Edits to an antibody Fv against a gammaproteobacterial cytoplasmic protein

The target was a cytoplasmic protein from Gammaproteobacteria, with the sequence MSMYRLVVRRHGRLLGHFDTDVPGALAVVQEIAELLAGGESIELSLQAAEDERRWLETGPDGMRVIGREPIFRTLS
The starting antibody, numbered here sequentially along each chain, was VH: QVQLVESGGGVVKPGGSLRVSCVVSGFTFSDYFMHWVRQAPGKGLEWVSSIDQDGSLINYAESVKGRFTISRDNAKNSLYLQMNSLRAEDTAVYYCARSDVKYPEFGAFDPWGQGTLVTVSS VL: QAVVTQPPSVSGAPGQRVIISCTGSGSNYGGIQGAHWYQQLPGTAPKLLIYGNNNRPSGVPDRFSGSKSGTSASLAITGLQAEDEADYYCQSLLITFRVVFGGGTKLTVL

Predicted complex (target, then binder):
């Protein structure tokens, strides 16, 4: 299941982002985007991550995943 | 071979109802967004409605909201548009179209059906 | 409300180059966020011509190209041919998942 990121800016300044991968994630993104799009000078963009970067550690029991980071792409 | 086939168009009086259908083949229907786009005679393309893969995300053009209902049946590879309270300005060829939500095709309509004509006339 | 504007018509002689513009305005989005282009030959359904500003689907000749600059997207047709006479539409998907089409541009080959 894909993870989506809604990036929020105001007057060009990054305010943050909203991430979701729950079932029906695009409908959740739509709901949040509708609430935010009414705001003064709010600029929204949507990204998706279908892949992830993984960080591995070699230890006595072999390789294990110690971290994961989604690889986001802009949907436009 | 990917195909989209609309049906159910016809002549209906103002205030009446009509349901148009789009049956698809050649691809996994449940993986795609589906759309209705209409074109009045001699006019441009007008988006009508969209539905995501499982019906969780549905949108309507303001001109049809409250009168039209989009739905899909993934088991039957079928997309529907129930049109109620029809008006003369709803007269158009109605196309169904498919879109992907994956990069880089996101939001592009490919392919389109050949359309079905709905005429609202007294 | 987000609005996408195209010139109502353009024309060119065979072999020439034409450019069709697509400019977004209104709403908080500021412009086109990825343009798709469609060709509609007379009496037929629209056909995807360019997606994601500048990608050509298989079977579309390379004399069709797209680009984006700021709030505007452009479709360029080089080596103009009689069969290019058609209506051309740009389209974008808004962040709210509503869809916007431009008004269309009639291309006449002189």
All structures and binding outcomes described here were computed as estimates of interface quality, and no experiment stands behind them.

In silico, the paired edits heavy Leu57 to Thr and heavy Asn59 to Gln were expected to lower affinity for the target. Both positions lie in CDR-H2. In the starting design, heavy Leu57 packed against the target's Leu26, Ala27 and Gln30, while heavy Asn59 hydrogen-bonded to Gln30. The model placed neither replacement with confidence. Thr is smaller and more polar than Leu, which may have weakened the hydrophobic contact, but the two edits were not separated. The starting design remained the current lead.

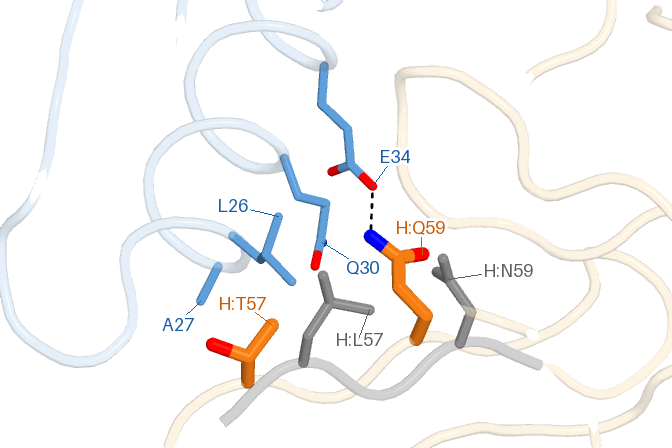
Heavy Leu57 to Thr and heavy Asn59 to Gln, with the old side chains in gray, the new ones in orange and the target's Leu26, Ala27, Gln30 and Glu34 in blue. The close-ups each come from a single predicted structure, whose polar contacts are dashed; the discussion ignores those that don't recur across predictions.

With heavy Leu57 to Asn and light Asn28 to Ile, the binder appeared, by prediction, to bind the target less tightly. Heavy Leu57 again gave up its packing on the target's Leu26, Ala27 and Gln30, and Asn had no dependable position there. Light Asn28, in CDR-L1, had made only marginal contact with the target's Ala37 and Gly38, and Ile was not placed reliably either. A polar Asn probably suits the greasy surface around Leu26 poorly, though the light-chain edit may have contributed. Neither edit was kept.

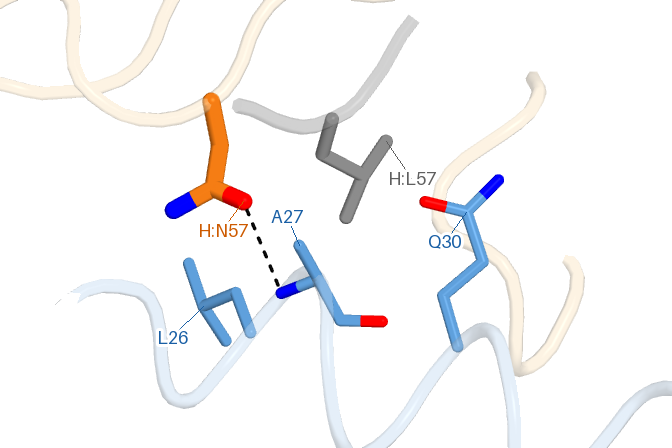
Heavy Leu57 to Asn beside the target's Leu26, Ala27 and Gln30.

It was light Asn28 to Gly with light Phe97 to Asn that was evaluated next, and the resulting binder was predicted to be looser than the current lead. Light Phe97, in CDR-L3, had packed on the target's Leu26, Val29, Gln30 and Leu46, a far more substantial contact than the glancing one from light Asn28. Neither new residue was positioned confidently. Replacing a large aromatic side chain with a small polar one plausibly cost hydrophobic contact, but the share due to Gly28 is unknown. Both edits were dropped.

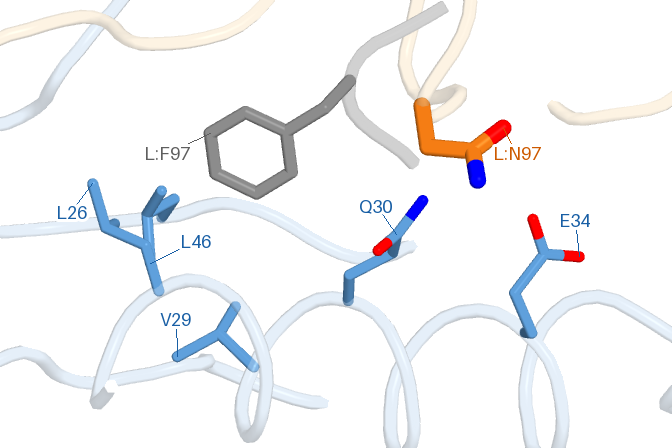
Light Phe97 to Asn, laid onto the earlier design's pose, with the target's Leu26, Val29, Gln30, Glu34 and Leu46.

The mutant carrying heavy Phe33 to Trp and light Phe97 to Met was annotated as probably a worse binder. Heavy Phe33, in CDR-H1, had packed on the target's Leu26, which light Phe97 also contacted along with Val29, Gln30 and Leu46. The model was unsure of both new side chains. Trp is bulkier than Phe, and Met is hydrophobic but not aromatic, so either change in shape may have disturbed the shared contact at Leu26. The pair does not show which mattered, and the current lead stood.

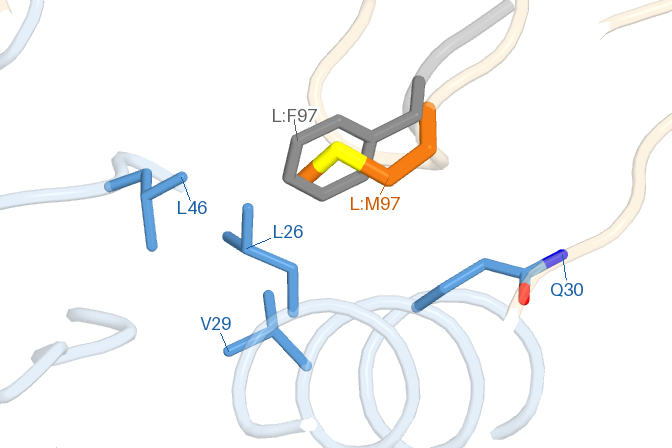
Light Phe97 to Met beside the target's Leu26, Val29, Gln30 and Leu46.

Predicted engagement of the target by the mutant with heavy Phe33 to Leu and light Asn28 to Ser waned. Heavy Phe33 had rested on the target's Leu26, and light Asn28 had only grazed Ala37 and Gly38. Neither Leu33 nor Ser28 could be located with confidence. Leu stays hydrophobic but is smaller than Phe and lacks its ring, which may have left Leu26 less well covered. Because Ser28 arrived at the same time, that reading is tentative. The lead did not change.

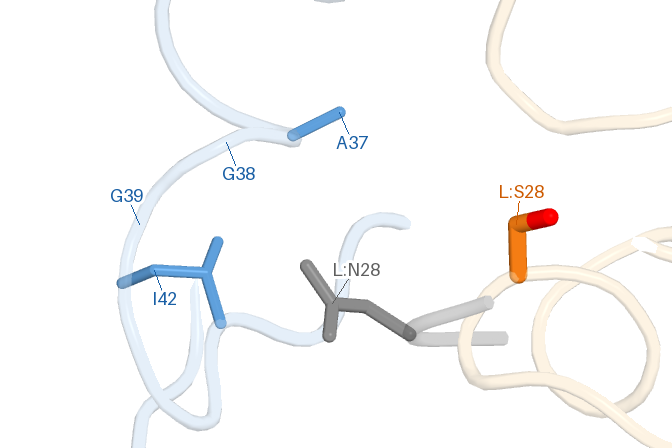
Light Asn28 to Ser, laid onto the earlier design's pose, near the target's Ala37, Gly38, Gly39 and Ile42.

Once light Ile95 to Val and light Phe97 to Tyr were considered together, binding was expected to decrease relative to the current lead. Both residues sit in CDR-L3. Light Ile95 had packed on the target's Leu6, Ala33, Leu44, Ser45 and Leu46, and light Phe97 on Leu26, Val29, Gln30 and Leu46. The replacements had no trustworthy placement. Val is slightly smaller than Ile, and Tyr adds a polar hydroxyl to an otherwise similar ring; either could have hurt a hydrophobic contact. Neither was carried forward.

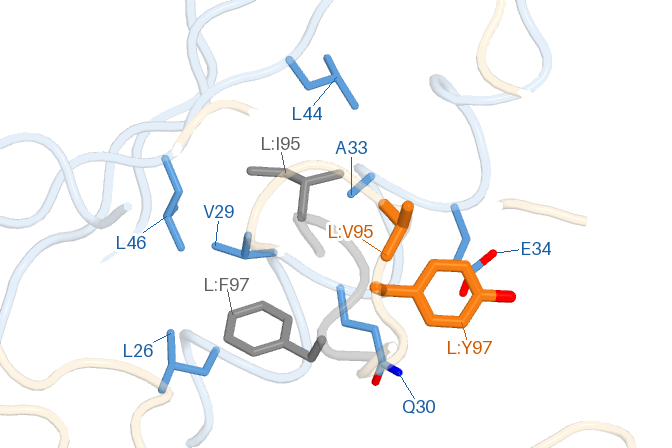
Light Ile95 to Val and light Phe97 to Tyr, laid onto the earlier design's pose, with the target's Leu26, Val29, Gln30, Ala33, Glu34, Leu44 and Leu46.

In silico, heavy Tyr103 to Phe and heavy Pro104 to Glu, both in CDR-H3, were expected to raise affinity for the target. Tyr103 had made only slight contact with the target's Thr74 and Leu75, whereas Phe103 packed on Ala48, Glu50, Arg73 and Leu75. Pro104 had no steady contact; Glu104 formed a salt bridge with the target's Arg73, a natural match of opposite charges. Heavy Phe106 also gained packing on Leu26, while heavy Asn59 lost its hydrogen bond to Gln30. The edits were not tested apart, and both entered the current lead.

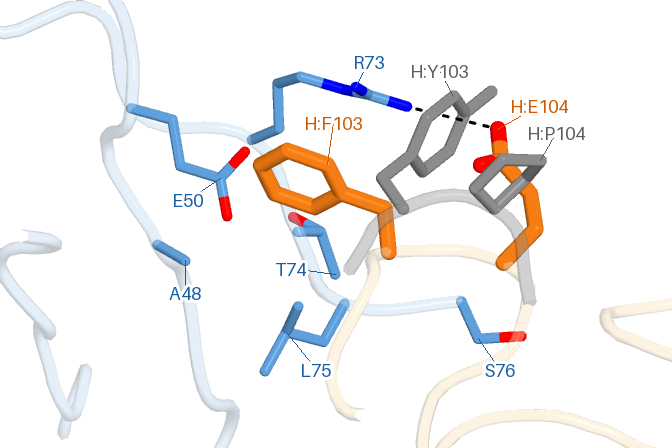
Heavy Tyr103 to Phe and heavy Pro104 to Glu, with the target's Ala48, Glu50, Arg73, Thr74, Leu75 and Ser76.

With light Gly34 to Thr and light Asn53 to His, the binder appeared, by prediction, to bind the target about as tightly as before. In CDR-L1, Gly34 had just brushed the target's Ser76, and the larger Thr34 packed on it. Light residue 53, in CDR-L2, had no steady target contact as either Asn or His. Heavy Phe106 exchanged packing on Leu26 for packing on Leu46. The gain at Ser76 may have been too small, or too evenly offset, to matter. The edits were not adopted.

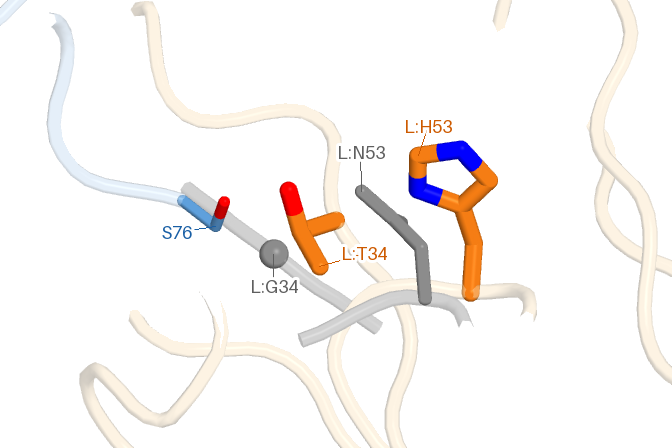
Light Gly34 to Thr and light Asn53 to His, with the target's Ser76.

It was light Arg98 to Pro, alone, that was evaluated, and the resulting binder was predicted to be far looser than the current lead. Arg98, in CDR-L3, had formed a salt bridge with the target's Glu34. Pro carries no charge and cannot replace that interaction, and the model found no reliable position for it. As a single edit, this ties the large predicted loss to position 98, with the missing charge pair the likeliest reason. Arg98 was retained.

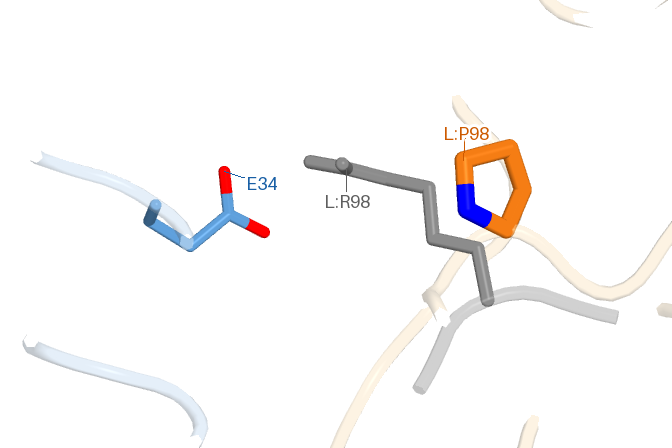
Light Arg98 to Pro, laid onto the earlier design's pose, with the target's Glu34.

The mutant with heavy Phe106 to Leu and light Ile95 to Phe was annotated as probably a worse binder. Heavy Phe106, in CDR-H3, had packed on the target's Leu26 and Leu75, and light Ile95 on Leu6, Ala33, Leu44, Ser45 and Leu46. Neither substitute was placed confidently. Both stayed hydrophobic, so size and shape are the more likely problem: Leu106 is smaller than Phe, and Phe95 is bulkier than Ile. The two effects cannot be divided, and the current lead was unchanged.

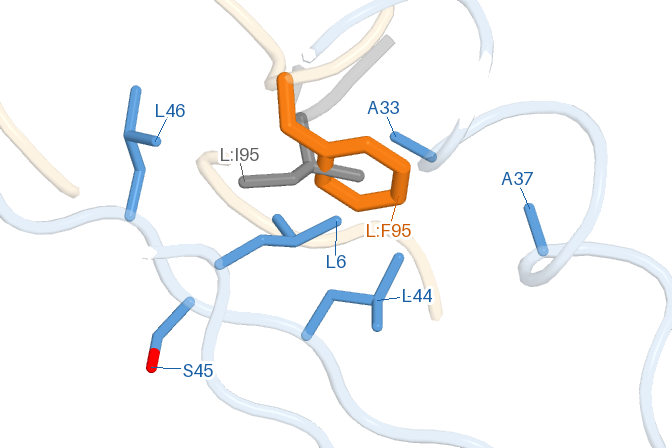
Light Ile95 to Phe beside the target's Leu6, Ala33, Ala37, Leu44, Ser45 and Leu46.

Predicted engagement of the target by the mutant with heavy Leu57 to Phe, a single edit, waned. Leu57 had packed on the target's Leu26, Ala27 and Gln30, and Phe had no dependable placement at that position. Since Phe is also hydrophobic, greasiness alone does not appear to be enough; its larger ring may simply fit less well than Leu. Leu57 stayed in the lead.

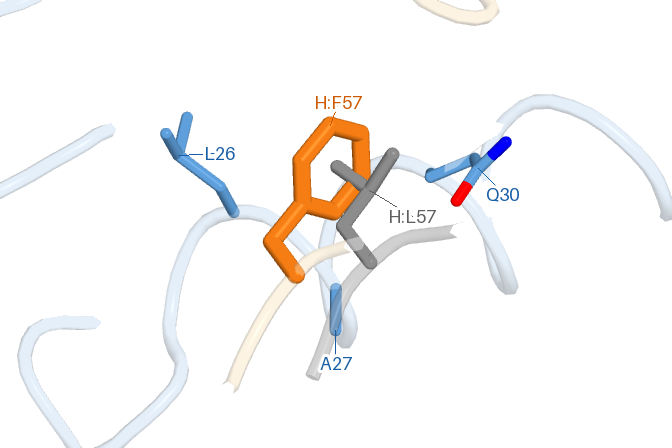
Heavy Leu57 to Phe beside the target's Leu26, Ala27 and Gln30.

Once heavy Val101 to Ile and light Ile95 to Pro were considered, binding was expected to increase relative to the current lead. In CDR-H3, Val101 had made no steady contact, but the larger Ile101 packed on the target's Leu26. Light Pro95 kept packing on Leu44 and Ser45 while giving up Leu6, Ala33 and Leu46. Elsewhere, heavy Phe103 gained a backbone-to-backbone hydrogen bond with Ser76, heavy Phe106 moved from Leu26 to Leu46 and Ser76, and light Thr96 lost its backbone hydrogen bond to Gln30. The added contact from Ile101 may have helped, but the pair was not separated. Both edits were carried forward.

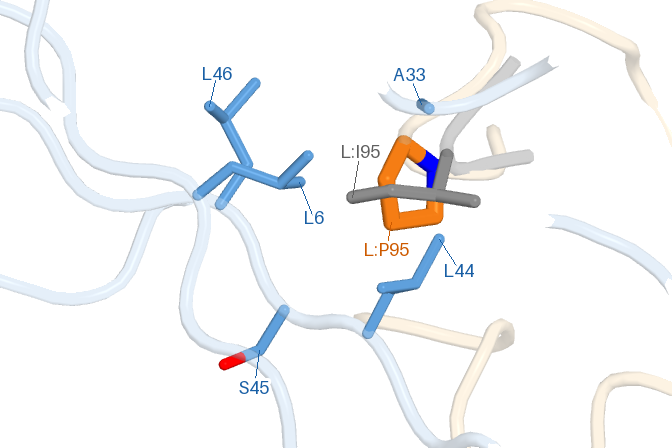
Light Ile95 to Pro beside the target's Leu6, Ala33, Leu44, Ser45 and Leu46.

In silico, heavy Lys102 to Gly and light Phe97 to Leu were expected to raise affinity for the target. Lys102, in CDR-H3, had no steady contact, and Gly102 only skimmed the target's Met1. Light Leu97 kept packing on Leu26 and Gln30 but lost Val29 and Leu46, as might be expected of a smaller side chain. Heavy Phe103 gained Met1, heavy Phe106 returned to Leu26 from Leu46 and Ser76, and heavy Leu57 lost Gln30. These mixed changes do not clearly explain the improvement. Both edits joined the lead.

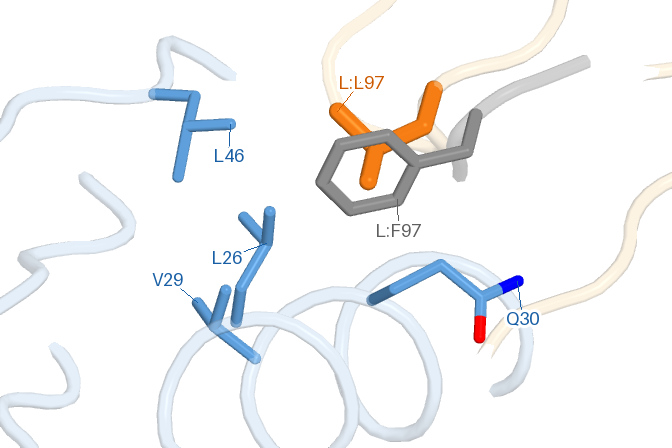
Light Phe97 to Leu beside the target's Leu26, Val29, Gln30 and Leu46.

With light Leu97 to Phe, which restored the starting residue, the binder appeared, by prediction, to bind the target more tightly. Phe97 kept the packing on the target's Leu26 and Gln30 and recovered Val29. Heavy Leu57 regained Gln30, the backbone of heavy Ile58 formed a hydrogen bond to Gln30, and heavy Phe106 traded Leu26 for Leu46. The larger aromatic side chain probably covers this hydrophobic patch better than Leu. This single edit was kept, alongside Gly102.

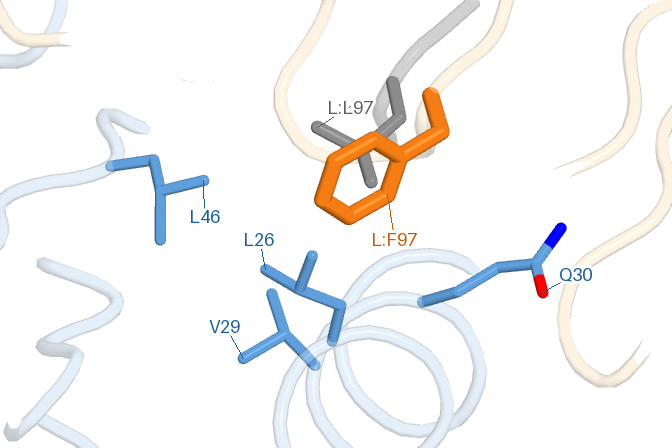
Light Leu97 to Phe beside the target's Leu26, Val29, Gln30 and Leu46.

It was light Tyr29 to Asn with light His36 to Tyr, both in CDR-L1, that was evaluated, and the resulting binder was predicted to be far looser than the current lead. Residue 29 touched the target's Ile42, Glu43 and Leu44 only lightly before and after, and the faint contact from residue 36 moved from Ser76 to Leu75. The larger changes were in the heavy chain: Phe103 lost Met1, Glu50 and its backbone hydrogen bond with Ser76 while gaining Leu46 and Gln47, and Glu104 gained packing on Leu75. That rearrangement may underlie the loss, but the contacts do not show which edit caused it. Neither was kept.

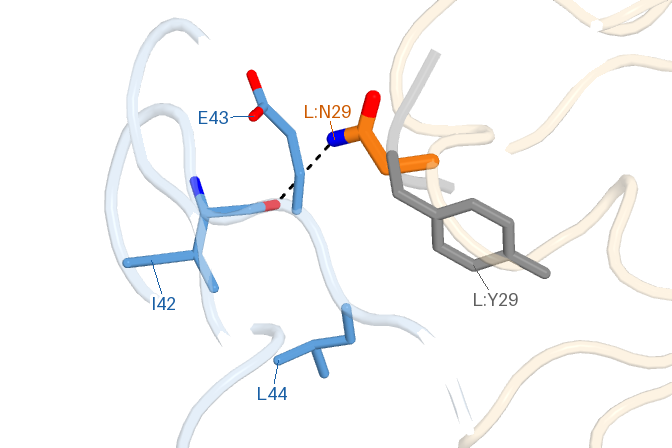
Light Tyr29 to Asn beside the target's Ile42, Glu43 and Leu44.

The best design overall was therefore the lead with heavy Ile101, Gly102, Phe103 and Glu104 and light Pro95, predicted to be far better than the start, with moderate confidence in its interface: VH: QVQLVESGGGVVKPGGSLRVSCVVSGFTFSDYFMHWVRQAPGKGLEWVSSIDQDGSLINYAESVKGRFTISRDNAKNSLYLQMNSLRAEDTAVYYCARSDIGFEEFGAFDPWGQGTLVTVSS VL: QAVVTQPPSVSGAPGQRVIISCTGSGSNYGGIQGAHWYQQLPGTAPKLLIYGNNNRPSGVPDRFSGSKSGTSASLAITGLQAEDEADYYCQSLLPTFRVVFGGGTKLTVL

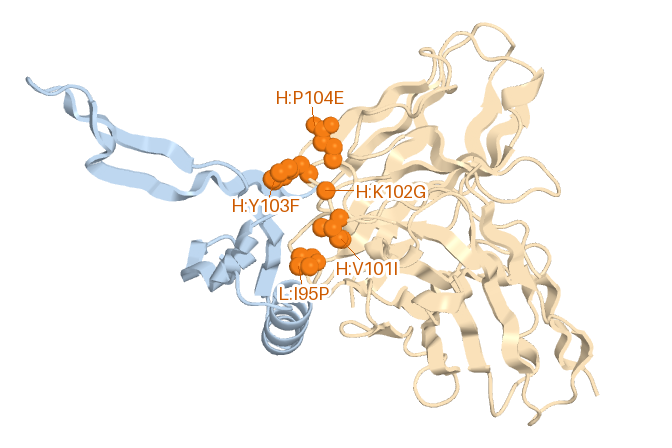
The whole final complex, with the target in pale blue, the binder in pale orange and the side chains that differ from the start as orange spheres.

Taken together, the predictions favored a binder that covers the target's hydrophobic patch around Leu26, Leu46 and Leu75 and pairs charges at its edges. Heavy position 57 favored Leu: Phe alone was worse, and Thr and Asn fared worse in pairs. Light position 97 favored Phe, which improved on Leu in a direct exchange; Asn, Met and Tyr appeared only in losing pairs. Light Arg98 should be kept opposite the target's Glu34, since its loss alone was severe.

In CDR-H3, Phe103 and Glu104 were favored together, the first for hydrophobic packing and the second for its charge pairing with the target's Arg73. Gly102 was favored over Lys: once Phe97 was restored, it was the only difference from an earlier, weaker lead, though its contacts do not say why. Ile101 and light Pro95 also succeeded as a pair, so their separate merits remain open. Heavy Phe33 and Phe106 are best left as aromatic residues for now, although their replacements were tested only in company.

The main things to avoid are polar side chains at heavy 57 or light 97, loss of the charge at light 98, and the joint change of light Tyr29 and His36. Light Asn28 remains unresolved, because every edit there came with another at a contact position.